# Fitting a minibinder to a surface of alanines and arginines

How does a protein grip a surface whose side chains are mostly small? This site on Streptomyces 2-oxo-4-hydroxy-4-carboxy-5-ureidoimidazoline decarboxylase combines an alanine-rich helix with nearby leucines and arginines, placing shallow nonpolar surface beside positive charge.

Target sequence: MPLPTQRSDEQAPDTAEGVDAAPPLAGGSLPVQPAAPLPAPLPLPLGRFNASPRDETTALLQRCCRNPRWAARIADCRPYPDMEALLAALDEASYDMTPEDLSGALAAETPQLPSPLAPPSAAGHGTEPQERSADQRGTLAAHTALRAAHSAYEARFGHPFLICLDGHDPGERLGQALESVRSRLGSDPEEERVVAAEELRRLARGRLLRLVAAPR

Starting minibinder, 92 residues: SLERLDKLQKELIGLALMNDKGKIKGKIADIVFEAVKLGYSEDQIYEYIDFIYDAIQFLREKDPKVLDISKDEFFDYYDEALEEALKFFNDN

Co-folded model of the target and the binder:
Amino acid sequence: MPLPTQRSDEQAPDTAEGVDAAPPLAGGSLPVQPAAPLPAPLPLPLGRFNASPRDETTALLQRCCRNPRWAARIADCRPYPDMEALLAALDEASYDMTPEDLSGALAAETPQLPSPLAPPSAAGHGTEPQERSADQRGTLAAHTALRAAHSAYEARFGHPFLICLDGHDPGERLGQALESVRSRLGSDPEEERVVAAEELRRLARGRLLRLVAAPR
Amino acid sequence: SLERLDKLQKELIGLALMNDKGKIKGKIADIVFEAVKLGYSEDQIYEYIDFIYDAIQFLREKDPKVLDISKDEFFDYYDEALEEALKFFNDN
Repeated sequence: MPLPTQRSDEQAPDTAEGVDAAPPLAGGSLPVQPAAPLPAPLPLPLGRFNASPRDETTALLQRCCRNPRWAARIADCRPYPDMEALLAALDEASYDMTPEDLSGALAAETPQLPSPLAPPSAAGHGTEPQERSADQRGTLAAHTALRAAHSAYEARFGHPFLICLDGHDPGERLGQALESVRSRLGSDPEEERVVAAEELRRLARGRLLRLVAAPR
Repeated sequence: SLERLDKLQKELIGLALMNDKGKIKGKIADIVFEAVKLGYSEDQIYEYIDFIYDAIQFLREKDPKVLDISKDEFFDYYDEALEEALKFFNDN
């Protein structure tokens, strides 16, 4: 069955505002009919993950956790009979990370900032300016507080704050993140390293599940 | 610089998060001095300090172990810092 999807905005040869003798540019330079936007990448089936070249597999695994040794250990134990086996190998590789591996992987992470449930509202039409301003101000204060909490964590521990919230409903995530960062800010650095490693492992599992899937 | 002002804001909120009340007054003073140095008006500095207080109250709403400071005490520190900063920069 042919896919009917096309861009609806076919370029017309139009010299709308340029009144130069433009001419004729309209001519045969019309763009080819635009193809449909490429679909988002689908997860790689496990069978293809098992059969992929090692360098491609380690590159994919490093999108889950930026550590070459960790990625190589998982890739070199292929093939995996199912996703449970792959995730178990991920767990084992994570538990086997040296302190140096862990420090590098943590430093390479991007901050895991949960989005507030109510982002700053642009809606203010028909609302009293002071009410709209107070609502917008409250949301901005929440975002500012969240950024300050993450900044305080990074200043103390030298790496981004990591938390896996996959087990929490969206409405709980902001509160869980704030409680966690406050509690962990007070932790001994060596104890915090253990917690950060566990959160990194949990994040890596979630990332791998989004990149590799069992056949449907 | 605005960069330094932003850093000081984060530090003040971080002190409140850690319930480090002993350093709050000094950090408020640092913010007020930097804002006066940058040429902000008293109204602008007041609104900035008030905004920071709101951010601290947001954190406290989520976690009651966050610094518990009244608005009166917070703004007493602001008032003292503003008076000192205006005197310092007007005299120099």

All structures and binding effects described here are computed predictions rather than measurements. Each variant is made from, and compared with, the running best. Residues belong to the binder unless identified as the target's.

## Helix 3 and the central site

Q: What does p.Ala55Tyr/p.Phe58Tyr do in helix 3?

A: Predicted affinity decreases sharply, and no reliable pose emerges. Originally, Ala55 grazes target Ala141 and Ala145, while Phe58 rests against target Ala142, Ala145 and Leu178. Crowding is plausible, but neither mutation can be blamed alone.

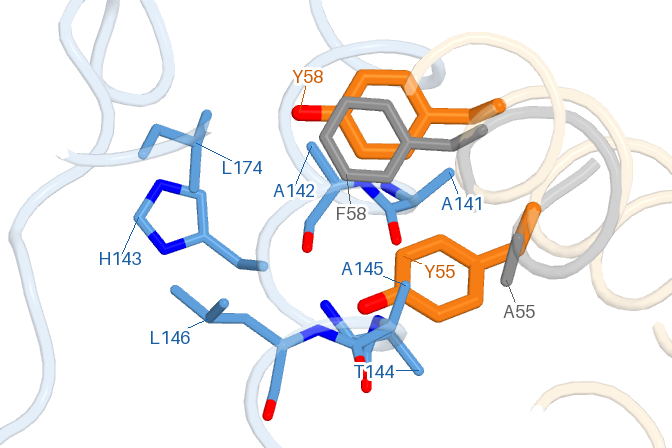
The p.Ala55Tyr/p.Phe58Tyr variant overlaid on the earlier pose, with old side chains gray, new ones orange and target residues, including Ala141, Ala142 and Ala145, blue. In every panel, a dashed line is a polar contact in that particular model; the text goes by what most predictions agree on, which may be fewer bonds.

Q: How does p.Glu47Val, earlier in that helix, fare?

A: It is strongly disfavored by the calculation. Glu47 forms a salt bridge with target Arg137, whereas the variant cannot be placed confidently, suggesting that this charge pairing helps anchor the binder.

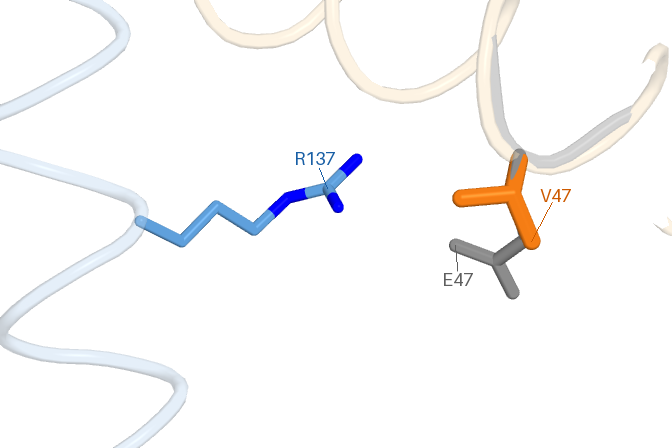
The p.Glu47Val variant overlaid on the earlier pose, beside target Arg137.

## Helices 1 and 2

Q: What follows from p.Leu38Ala in helix 2?

A: Predicted affinity increases, and the mutation is carried forward. Neither side chain steadily touches the target, so contacts do not explain the gain.

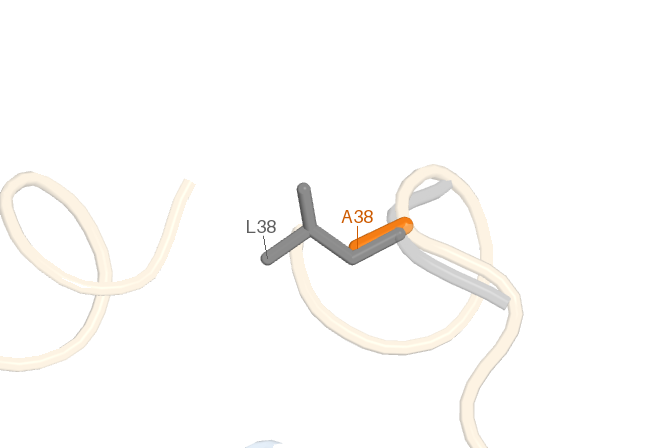
The p.Leu38Ala site, with the old binder overlaid on the new pose and no target residue nearby.

Q: What about p.Lys10Ser in helix 1?

A: It is predicted to strengthen binding and joins the running best. Serine keeps lysine's contact with target Ala148 but removes a positive charge near target Arg147. The pose shifts: Asp6 forms a salt bridge with that arginine, while Gln9 hydrogen-bonds to it and meets target Thr144. Reduced repulsion may help in this particular background.

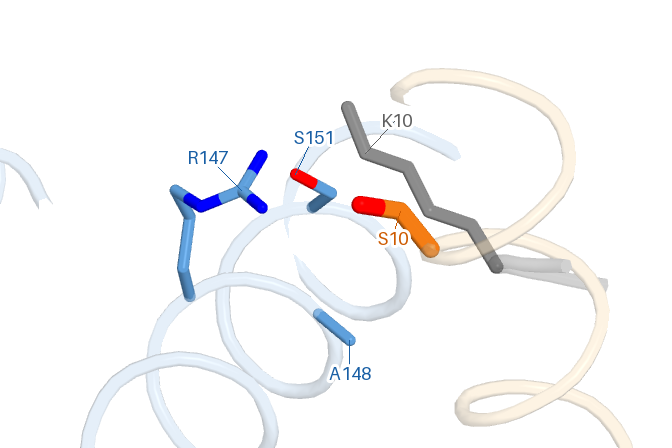
The p.Lys10Ser mutation beside target Arg147, Ala148 and Ser151.

## The central site and the target's N-terminal region

Q: How does p.Tyr40Ala/p.Phe58Val, in a loop and helix 3, compare?

A: It is predicted to weaken binding. Ala40 loses tyrosine's contacts with target Ala22, Pro23 and Leu25, including a backbone hydrogen bond. In a shifted pose, Val58 touches target Ala141 and Ala142 but misses target Leu178, which phenylalanine reaches. Either loss could matter.

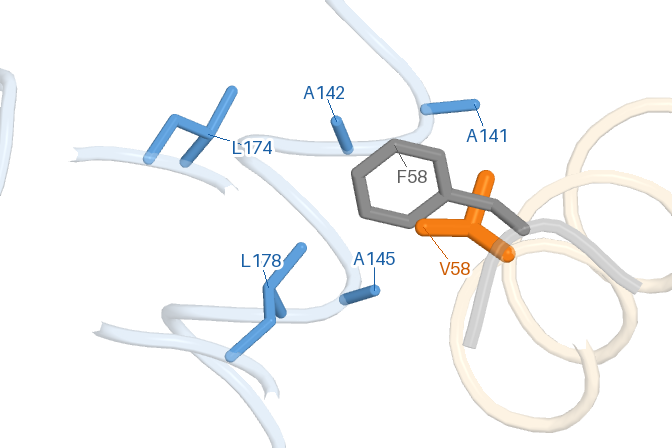
The p.Phe58Val mutation among target Ala141, Ala142 and Leu178.

Q: What does p.Leu2Trp do at the start of helix 1?

A: Predicted affinity is essentially unchanged, so Leu2 stays. Tryptophan extends the contact with target Pro23 to target Pro24, but the pose moves and Gln9 loses its hydrogen bond, perhaps offsetting the addition.

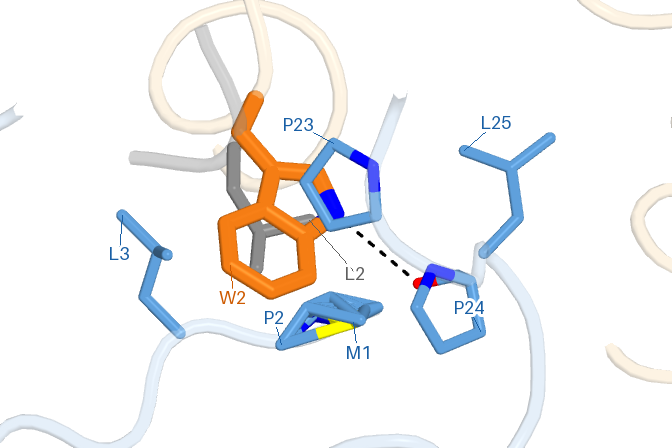
The p.Leu2Trp mutation near target Pro23, Pro24 and Leu25.

Q: And p.Phe58Asn in helix 3?

A: It is predicted to diminish binding greatly. Phenylalanine lies against target Ala142 and Leu178; asparagine yields no dependable pose. A small polar amide probably cannot cover this nonpolar patch.

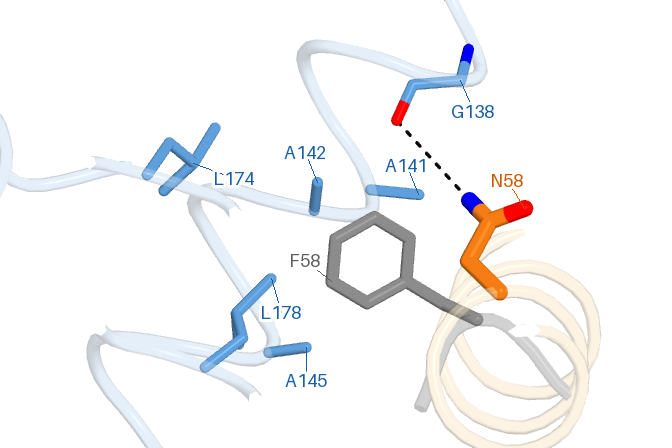
The p.Phe58Asn mutation with target Ala142, Leu174 and Leu178.

Q: What happens with p.Tyr48Leu, also in helix 3?

A: Predicted affinity decreases steeply. Leucine loses tyrosine's contact with target Leu25, and the pose shifts, breaking hydrogen bonds from Gln9 to target Arg147 and from Tyr40 to target Pro23. The wider rearrangement may be the real cost.

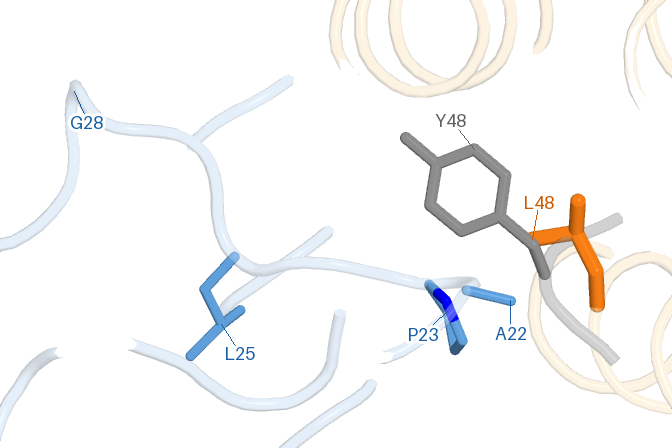
The p.Tyr48Leu mutation near target Ala22, Pro23 and Leu25.

## Around the target's helices

Q: How does p.Ile13Lys/p.Val66Tyr, in helix 1 and a loop, fare?

A: The pair is heavily disfavored by the calculation, leaving no trustworthy pose. Beforehand, Ile13 touches target Ala148 and Val66 touches target Arg182. Charge on nonpolar surface, added loop bulk or both could be responsible.

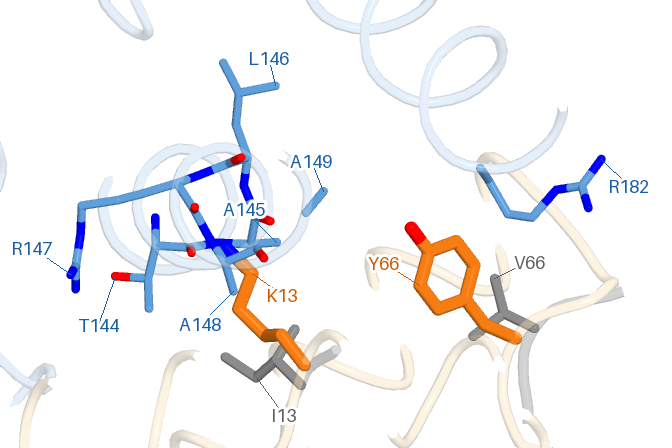
The p.Ile13Lys/p.Val66Tyr variant overlaid on the earlier pose, near target Ala148 and Arg182.

Q: What comes of p.Lys62Asn/p.Phe75Met in helices 3 and 4?

A: It is predicted to boost binding, and both mutations are kept. As the pose shifts, position 62 trades target Gly175 for target Leu178, while position 75 has no steady contact before or after. Their contributions cannot be separated.

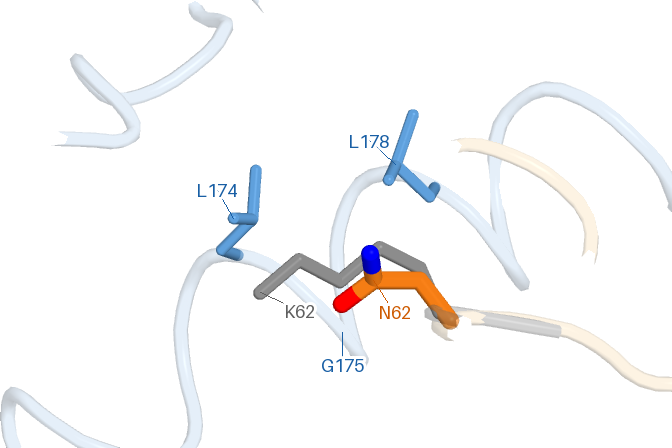
The p.Lys62Asn mutation near target Leu174, Gly175 and Leu178, with the old binder overlaid on the new pose.

Q: What does p.Leu2Pro do in helix 1?

A: Predicted affinity holds about level, and the running best stands. Neither residue makes a lasting target contact here, and proline is often tolerated at a helix's beginning.

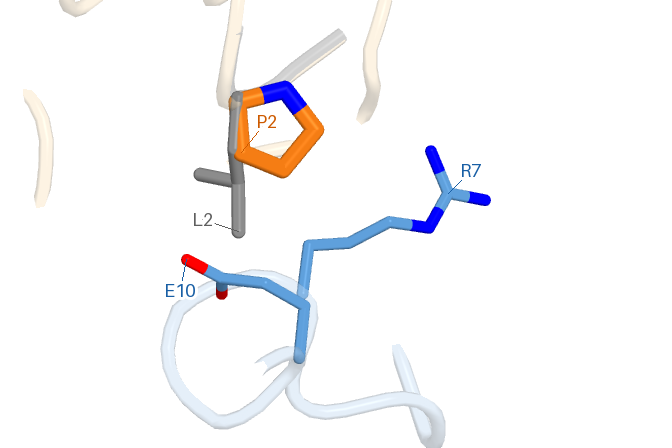
The p.Leu2Pro mutation near target Arg7 and Glu10, with the old binder overlaid on the new pose.

## Helix 3 and the preceding loop

Q: What is the effect of p.Gln44Glu/p.Ala55Tyr in helix 3?

A: It is predicted to weaken binding severely, with no convincing pose. Gln44 originally brushes target Leu25, and Ala55 sits against target Ala141. Tyrosine may again be too bulky, although the new charge could also contribute.

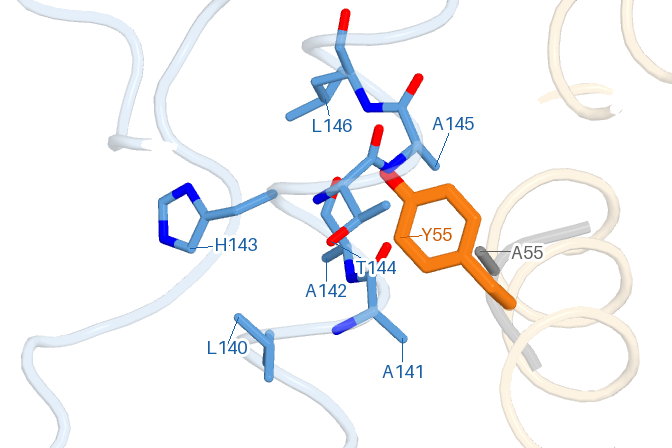
The p.Ala55Tyr mutation overlaid on the earlier pose, near target Ala141, Thr144 and Ala145.

Q: How does p.Tyr48Leu behave in the present running best?

A: This time predicted affinity hardly changes, and Tyr48 stays. Contacts with target Leu25 and Ala26 disappear, but the pose holds. Tyr40's hydrogen bond is already absent, so there may be less to lose.

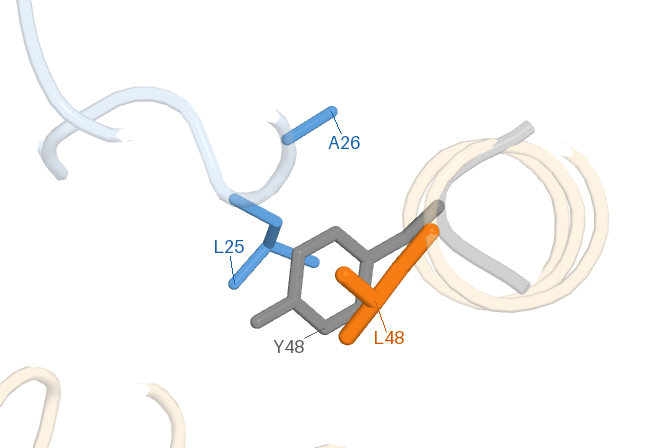
The p.Tyr48Leu mutation beside target Leu25 and Ala26.

Q: What about p.Phe51Met/p.Asp63Ala, in helix 3 and the following loop?

A: The calculation shows no clear preference, and neither is kept. Methionine retains target Arg137, Leu140 and Ala141 but loses target Gly27 and Thr144. Position 63 exchanges a salt bridge with target Arg182 for contact with target Leu178. In the shifted pose Ala55 reaches target Thr144, so gains may balance losses.

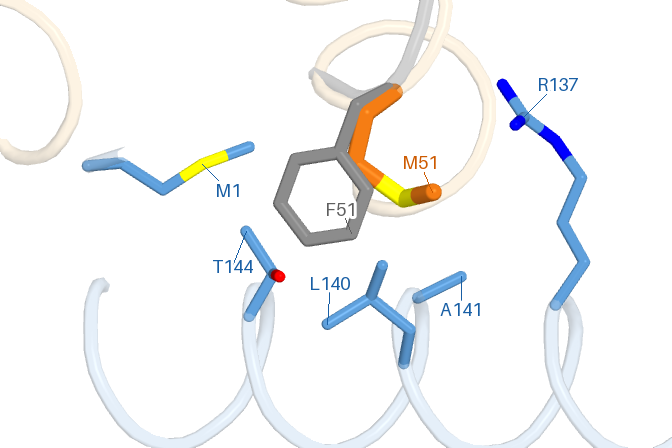
The p.Phe51Met mutation near target Arg137, Leu140, Ala141 and Thr144, with the old binder overlaid on the new pose.

Q: How does p.Ala55Leu in helix 3 compare?

A: Predicted affinity is about the same, so alanine remains. Leucine reaches beyond target Ala141 to target Thr144 and Ala145, but the pose shifts, separating Phe51 from target Arg137 and breaking Gln9's hydrogen bond. Extra local packing apparently costs contacts elsewhere.

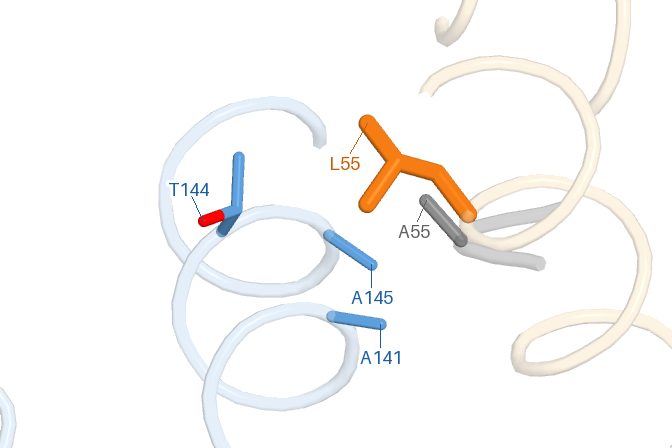
The p.Ala55Leu mutation against target Ala141, Thr144 and Ala145.

Q: What does the loop mutation p.Tyr40Glu do?

A: It leaves predicted binding much as before and is not adopted. Glutamate gives up tyrosine's contact with target Leu25, which seems dispensable here.

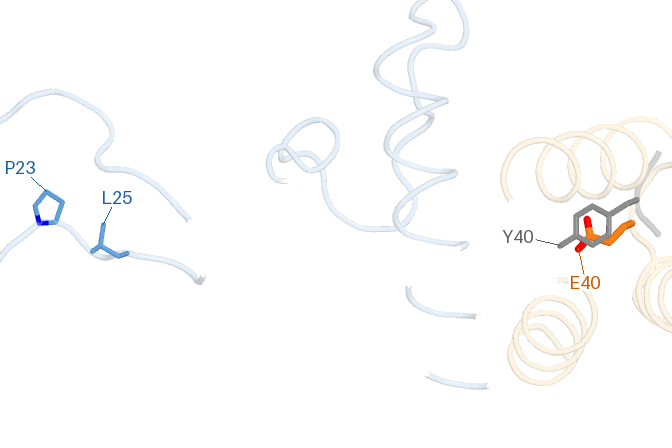
The p.Tyr40Glu mutation near target Pro23 and Leu25.

## The contact face of helix 1

Q: What follows from p.Ser10Lys/p.Gly14Ala?

A: The pair is favored by the calculation and carried forward. Lys10 keeps target Ala148 and adds target Ser151, despite renewed like charge near target Arg147. Ala14, like glycine, only skims target Ala152. Elsewhere, Met18 gains target Arg182, while Leu17 loses target Leu185 and Gln9 its hydrogen bond. Alanine may stabilize the helix, but neither mutation earns sole credit.

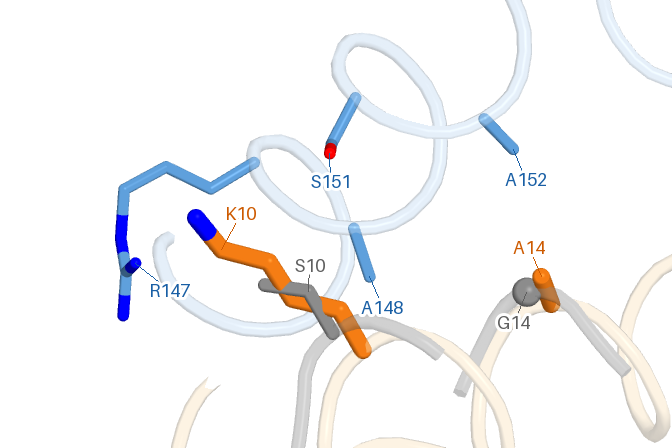
The p.Ser10Lys/p.Gly14Ala mutations beside target Arg147, Ala148, Ser151 and Ala152.

## The whole interface

The overall best carries p.Gly14Ala/p.Leu38Ala/p.Lys62Asn/p.Phe75Met and is strongly favored over the start by the calculation.

Final sequence: SLERLDKLQKELIALALMNDKGKIKGKIADIVFEAVKAGYSEDQIYEYIDFIYDAIQFLRENDPKVLDISKDEFMDYYDEALEEALKFFNDN

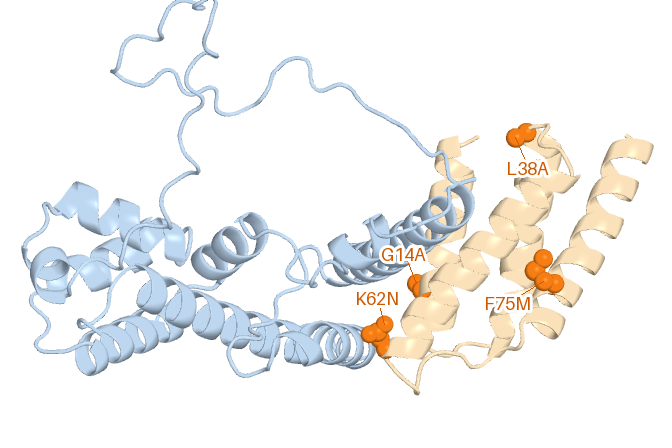
The final complex, with the target pale blue, the binder pale orange and side chains differing from the start as orange spheres.

The predictions favor a nonpolar face flanked by acidic side chains. Glu47, Asp50 and Asp54 pair with target Arg137, while the ring of Phe58 covers a patch including target Ala142, Ala145, Leu146, Leu174 and Leu178. Hydrophobic Phe51 lies over target Leu140 and Ala141, and Ile13, Leu17 and Met18 extend the face across target Ala148, Ala149 and Leu185. Asp63 pairs with target Arg182, although alanine is tolerated there alongside Met51.

Position 55 accepts alanine or leucine, and the preferences at positions 10 and 48 appear to depend on the surrounding sequence. The predictions argue most directly against replacing the acid at 47 with valine or the ring at 58 with a small polar group. Tyrosine at 55 and lysine at 13 are also worth avoiding, though that evidence comes only from paired mutations.